# Editing an antibody Fv against a bacterial ABM domain-containing protein

Target, a bacterial ABM domain-containing protein: MPENLTVIAHLRAKPGQETALRDALTALVEPTLREPGCIAYDLHVAVDEAGSFHFHEVWRGPDEHAANLQRPHLRAFLAQADDLLDGDIHVNLLRRLAPVT

Starting Fv, numbered sequentially along each chain: VH: QVQLVQSGAEVKKPGASVKVSCRASGYLIMLALSSWVRQAPGQGLEWMGWIDALEGKTDYSQKLQGRVTMTTDTSTNTVYMELRTLQSDDTAVYYCARMPNGDNKYSPPFGRSVWGQGTTVTVSS VL: DVVMTQSPLSLPVTLGQPASISCRSSQSLLDSKGINYLNWFQQGPGQSPRRLIYKASNRSSGVPDRFSGSGSGTDFTLKISRVEAEDVGVYYCMQDFQSRLTFGGGTKVEIK

Every structure and outcome here reflects a computational prediction, not a laboratory measurement.

1. The first design makes VH M30->Q, E55->D and G111->R in the starting Fv, which is the parent until a design improves on it. VH M30, in CDR-H1, packs against target A66, L69 and Q70; VH E55, in CDR-H2, forms a salt bridge with target R75; and VH G111, in CDR-H3, grazes target D88. The variant is predicted to perform far worse than the parent. No reliable pose emerges. Putting a polar amide on a largely nonpolar helical patch may be costly, but the three edits cannot be separated here.

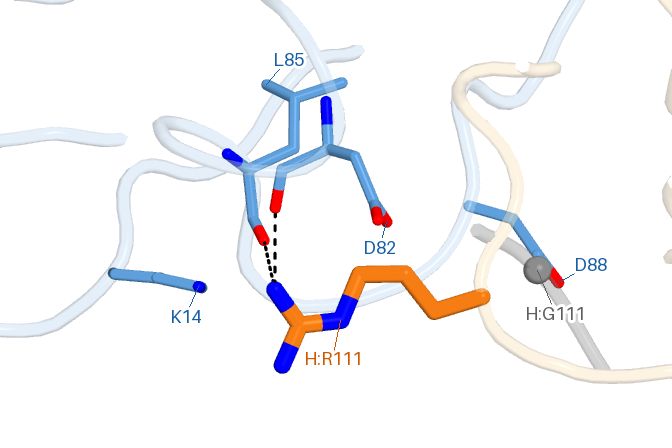
VH G111->R near target K14, D82, L85 and D88, with the old side chain in gray, the new one in orange and target residues in blue. Here and below, any dashes link polar atoms that lie close in one sampled model; a bond that most other predictions lack is treated as absent in the text.

2. This design combines VH R98->K and G111->Y, both in CDR-H3. The arginine pairs with target D88, which the glycine only brushes. Predicted binding is about level with the parent's, and the parent stays. The lysine preserves the salt bridge and the tyrosine lies against target G87 and D88, while VH L54 loses its packing on target Q70. Either positive side chain seems able to serve at VH 98.

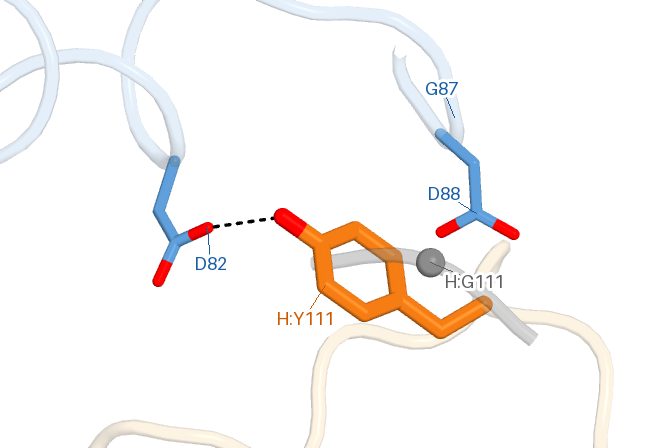
VH G111->Y with target D82, G87 and D88.

3. The edits are VH S107->H and G111->R in CDR-H3, with VL L101->F in CDR-L3. Only the glycine touches the target, lightly, at D88. The prediction is a gain in binding, and this design becomes the parent. VH R111 packs on target G87 and makes a backbone hydrogen bond to D88; the other new residues make no steady contact. VH N77 and Y106 gain packing on target L93 and R75, respectively, while VH L31 eases away from target L78. Arginine plausibly suits this acidic loop, though the credit belongs to the edits as a group.

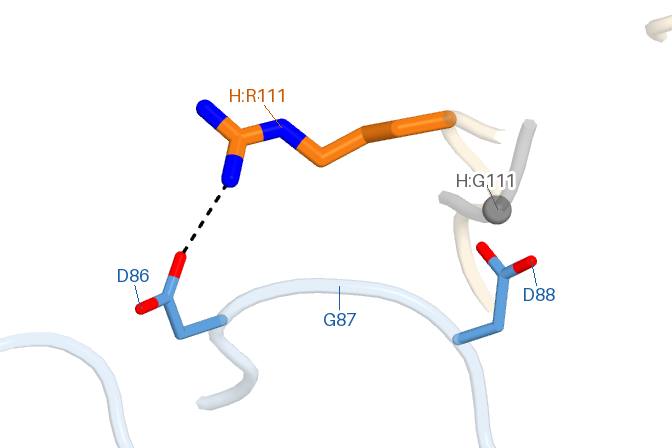
VH G111->R with target D86, G87 and D88.

4. Next come VH L31->F in CDR-H1 and P108->L in CDR-H3. The leucine just reaches target L78, and the proline rests on target I89. The variant is predicted to rank far below the parent. Yet VH F31 packs on target L69 and I89, and VH L108 on target L78 and I89. These contacts do not explain the loss; crowding around target I89, or removal of a loop-stiffening proline, might.

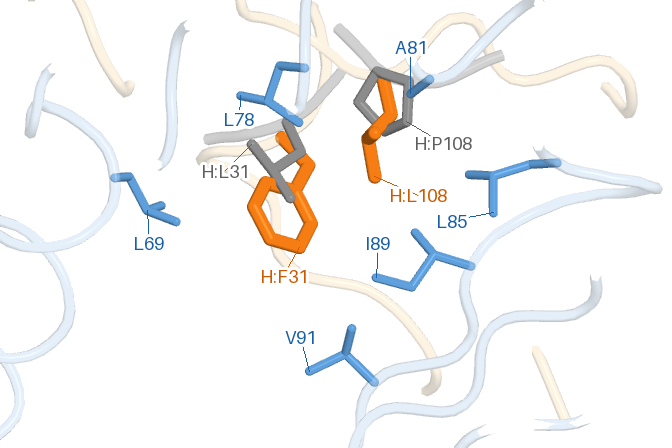
VH P108->L and L31->F with target L69, L78, A81, L85, I89 and V91.

5. A single edit, VH Y27->R, changes a CDR-H1 residue whose backbone hydrogen-bonds to the backbone of V91 in a target strand. The modelled complex is much weaker than the parent's and has no dependable pose. Arginine could in principle make the same backbone bond, so the aromatic side chain probably helps to shape or seat the loop.

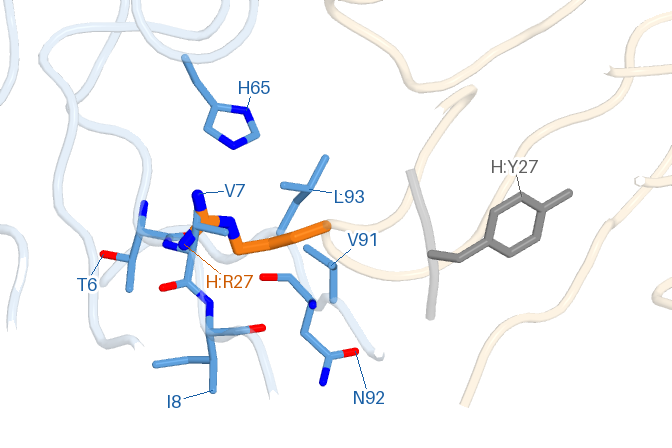
VH Y27->R, laid onto the parent's pose, with target T6, V7, I8, H65, V91, N92 and L93.

6. This design carries VH L31->K, Y106->F and R111->S. The leucine grazes target L78, the CDR-H3 tyrosine packs on target R75, and the arginine contacts target G87 and D88. Its predicted performance is far poorer than the parent's. No pose can be trusted. A lysine charge beside nonpolar target residues is one plausible cause, although the lost hydroxyl and the lost arginine may also matter.

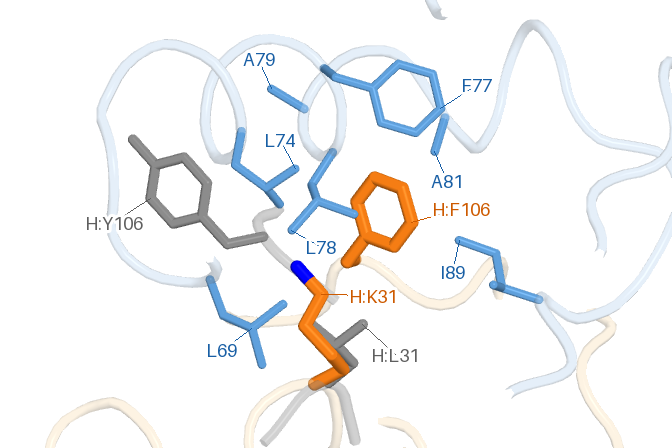
VH Y106->F and L31->K, laid onto the parent's pose, with target L69, L74, F77, L78, A79, A81 and I89.

7. VH E55->D shortens the acid that forms a salt bridge with target R75. The variant is expected to bind more tightly and becomes the parent. The aspartate makes no steady target contact, but VH Y106 gains a backbone hydrogen bond to target R75. Releasing that arginine may let it settle against CDR-H3. With VH D55 and R111 both now in an improved design, M30->Q becomes the leading suspect in design 1.

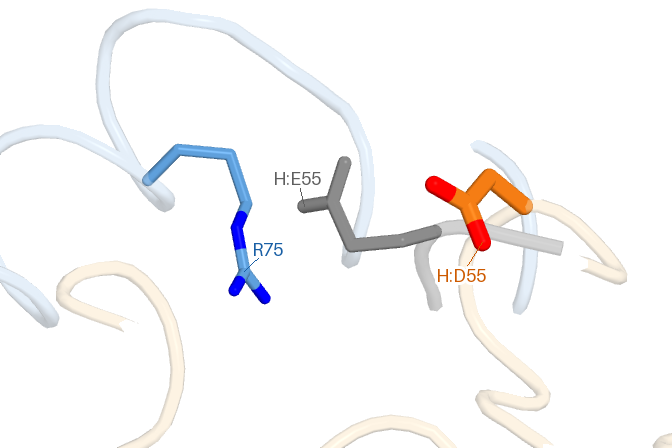
VH E55->D with target R75.

8. Two CDR-H3 edits follow, VH P109->D and R111->E. The proline packs on target D82. The arginine, though close to the positive target K14, forms a salt bridge with target D86, packs on D86 and G87, and keeps its backbone hydrogen bond to D88. The predicted result is a large loss of binding. The complex has no reliable pose, perhaps because two new acids face an already acidic surface.

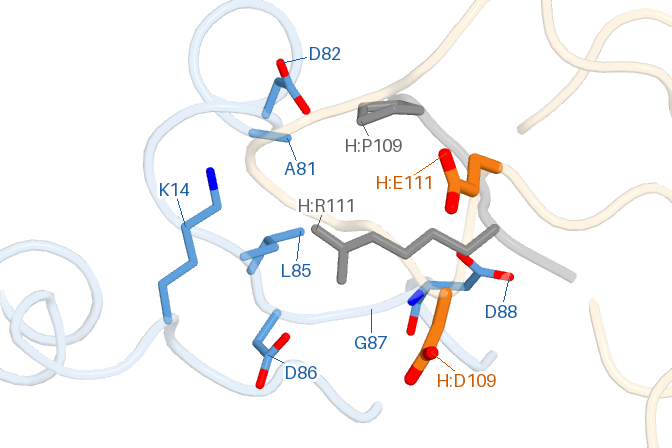
VH R111->E and P109->D, laid onto the parent's pose, with target K14, A81, D82, L85, D86, G87 and D88.

9. Here VH R111->E is paired with D55->E. The arginine engages target D86, G87 and D88, while the aspartate has no steady partner. In the prediction, this variant ranks well below the parent. VH E55 restores the bridge to target R75, and VH Y106 loses its hydrogen bond there. VH E111 keeps the backbone bond to target D88 but brings a negative charge near D86. VH L31 and P109 gain packing on target L78 and A81, respectively. Charge repulsion and the reversal of design 7 probably both contribute.

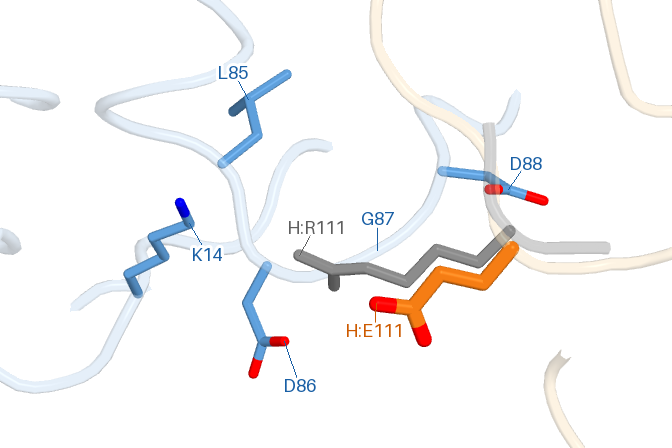
VH R111->E with target K14, L85, D86, G87 and D88.

10. The edits are VH D103->P and P109->E, both in CDR-H3. The aspartate makes no steady target contact, and the proline packs on target D82. The complex is predicted to be tighter than the parent's, so both edits are carried forward. VH P103 also stays clear of the target, while VH E109 makes a backbone hydrogen bond to target D82 despite their like charges. Replacing a proline frees a backbone NH, and the new proline may steady the loop, but neither edit is tested alone.

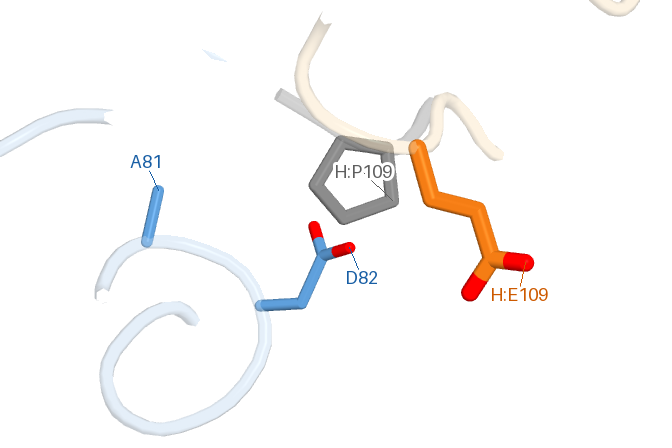
VH P109->E with target A81 and D82.

11. This design makes VH Y27->D and R111->K. The tyrosine pairs backbone to backbone with target V91, and the arginine engages target D86, G87 and D88. The variant is predicted to perform worse than the parent. Both backbone interactions survive. VH K111 packs on target G87 and D88 but bridges to D82 instead of D86. VH R112 gains packing on target H90, while VH R98 loses its bridge to target D88. Either the rearranged charge pairs or the missing aromatic ring could be responsible.

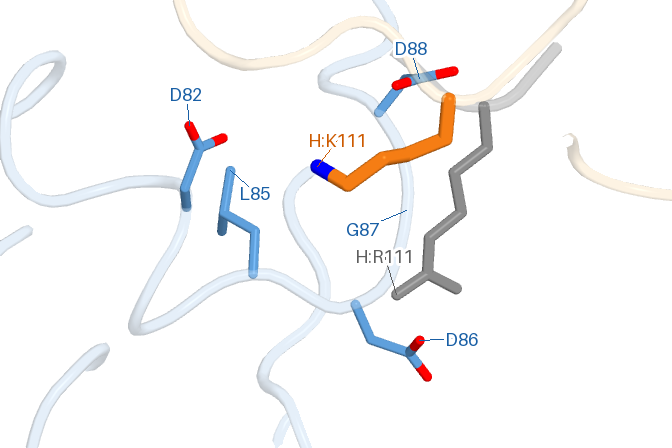
VH R111->K with target D82, L85, D86, G87 and D88.

12. The next edits are VH L28->Q, L54->W and R112->K. VH L28, in CDR-H1, nestles among target H65, L69, V91 and L93. VH L54, in CDR-H2, packs on target Q70 and makes a backbone hydrogen bond to it, and VH R112, in CDR-H3, makes one to target D88. Predicted binding is far looser than the parent's, with no trustworthy pose. Glutamine seems ill suited to the leucine's mostly hydrophobic pocket, though the bulky tryptophan or the lysine could share the blame.

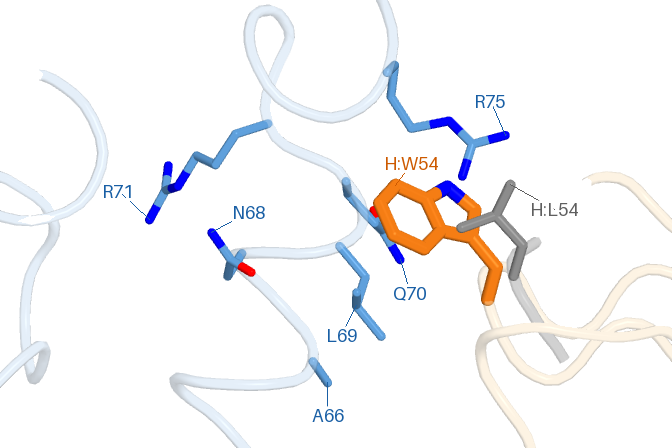
VH L54->W, laid onto the parent's pose, with target A66, N68, L69, Q70, R71 and R75.

13. VH R111->N alone replaces the residue that bridges to target D86, packs on G87 and makes a backbone hydrogen bond to D88. The computed outcome is a large loss of binding. The asparagine only skims target G87, and both the salt bridge and the hydrogen bond disappear. This suggests that the stretch of CDR-H3 no longer sits properly against the target loop.

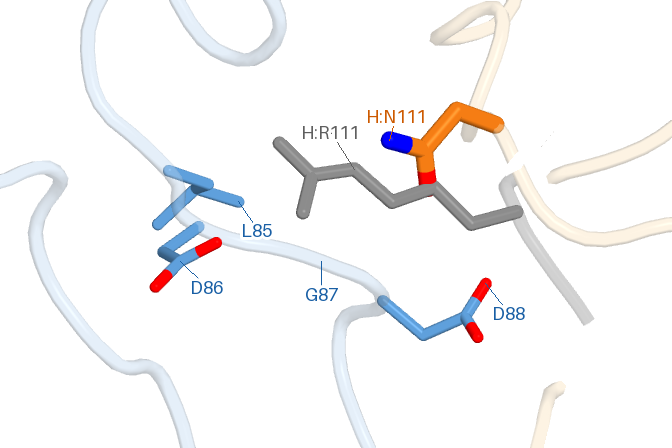
VH R111->N with target L85, D86, G87 and D88.

14. This design combines VH G26->L and R111->F. The CDR-H1 glycine pairs with the backbone of target V91, and the arginine lies along target D86, G87 and D88. The variant is expected to rank far below the parent. VH L26 keeps the pairing, but VH F111 merely packs on target D88. VH V2 gains contact with target D88, and VH F110 with target A81 and D82. Meanwhile VH Y27, N77 and Y106 lose their interactions with target V91, L93 and R75, respectively. Such scattered changes suggest a shifted pose, which either edit might cause.

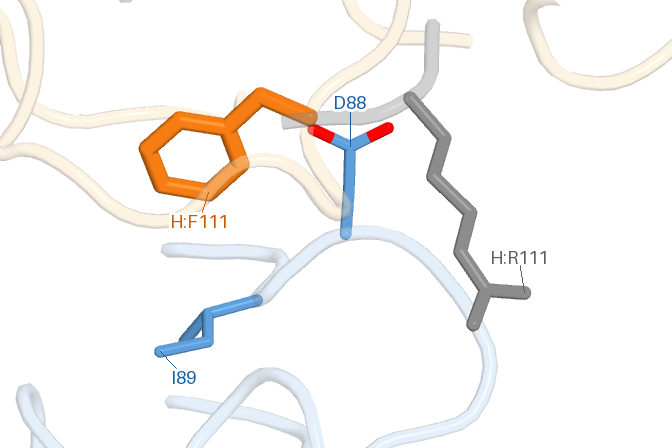
VH R111->F with target D88 and I89, the parent laid onto the new pose.

15. VH R111->V puts a small branched side chain in place of the arginine that contacts target D86, G87 and D88. The complex is predicted to be about as tight as the parent's, and the parent is retained. The valine preserves the backbone hydrogen bond to target D88, and VH K105 gains a salt bridge with target D82. The bridge to target D86 is therefore dispensable in this setting. Valine may hold the backbone in a shape that asparagine does not, with the new charge pair offering compensation.

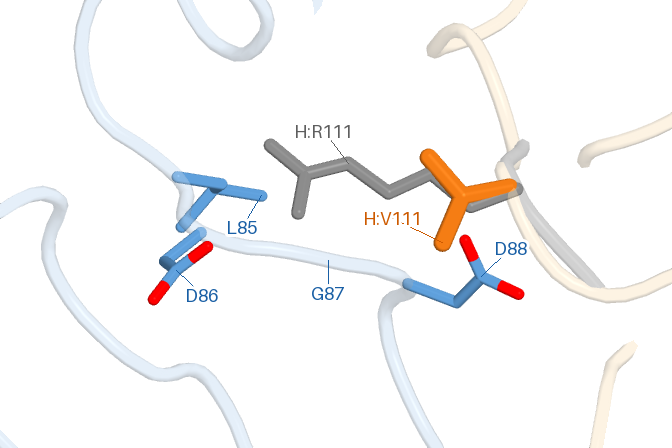
VH R111->V with target L85, D86, G87 and D88.

16. The edits are VH M30->W, L54->Q and R111->Y. The methionine covers target A66, L69 and Q70, the leucine also meets target Q70, and the arginine engages the target's acidic loop. The variant is predicted to perform much worse than the parent. No convincing pose is found. Since tyrosine at VH 111 is tolerated in design 2, albeit in place of glycine, the edits facing the target helix may matter more.

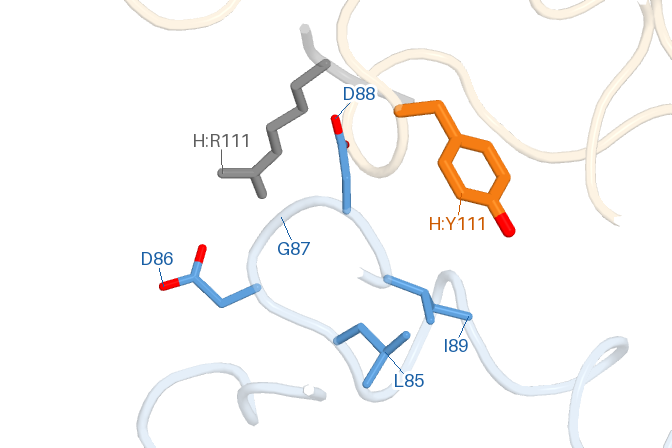
VH R111->Y, laid onto the parent's pose, with target L85, D86, G87, D88 and I89.

17. This design carries VH M30->F, L54->N and R98->N. The methionine and leucine pack on the target helix around Q70, and the arginine pairs with target D88. Binding is predicted to be much looser than the parent's, and the pose is unresolved. A rigid ring may fit the helix less well than flexible methionine, and the asparagines give up a nonpolar side chain and a charge. Their separate effects are unknown.

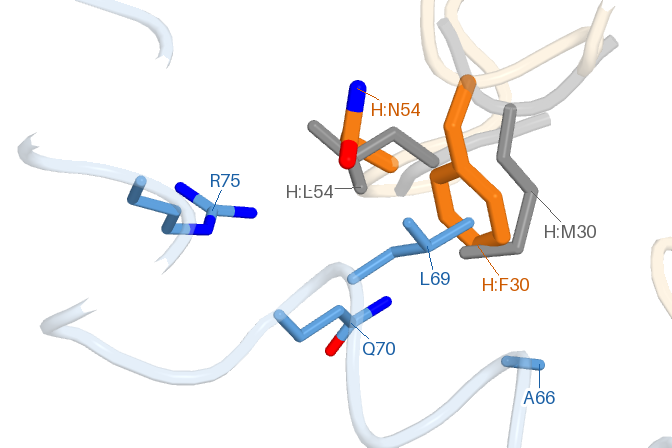
VH M30->F and L54->N with target A66, L69, Q70 and R75.

The best design overall is design 10, which has a confidently modelled interface and is predicted to bind far better than the starting Fv. It carries VH E55->D, D103->P, S107->H, P109->E and G111->R, together with VL L101->F.

Final Fv: VH: QVQLVQSGAEVKKPGASVKVSCRASGYLIMLALSSWVRQAPGQGLEWMGWIDALDGKTDYSQKLQGRVTMTTDTSTNTVYMELRTLQSDDTAVYYCARMPNGPNKYHPEFRRSVWGQGTTVTVSS VL: DVVMTQSPLSLPVTLGQPASISCRSSQSLLDSKGINYLNWFQQGPGQSPRRLIYKASNRSSGVPDRFSGSGSGTDFTLKISRVEAEDVGVYYCMQDFQSRFTFGGGTKVEIK

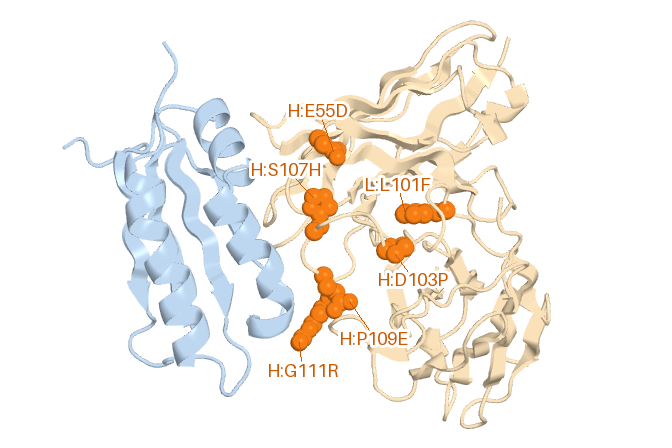
The whole final complex, with the target in pale blue, the binder in pale orange and side chains that differ from the start as orange spheres.

The predictions favor a binder that meets this target through VH, with backbone pairing at the strand and nonpolar packing on the helices. VH G26 and Y27 pair with target V91, and tyrosine is preferred to either charged replacement tried. VH L28 fills the pocket of target H65, L69, V91 and L93, while VH M30 and L54 cover the helix around target Q70. Polar or aromatic replacements of these three aliphatic residues all accompany large predicted losses, although always alongside other edits. Framework residues VH S75 and N77 add packing on target P62 and L93.

In CDR-H3, the predictions favor proline at VH 108 against target L78 and A81, and backbone hydrogen bonds from VH Y106 to target R75, from VH E109 to target D82, and from VH R111 and R112 to target D88. A positive side chain at VH 98 pairs with target D88. Arginine or valine suits VH 111, whereas asparagine and probably glutamate are best avoided, as are added bulk at VH 31 and 108 together and lysine at VH 31. At VH 55 the short aspartate is favored, even though it gives up a salt bridge with target R75.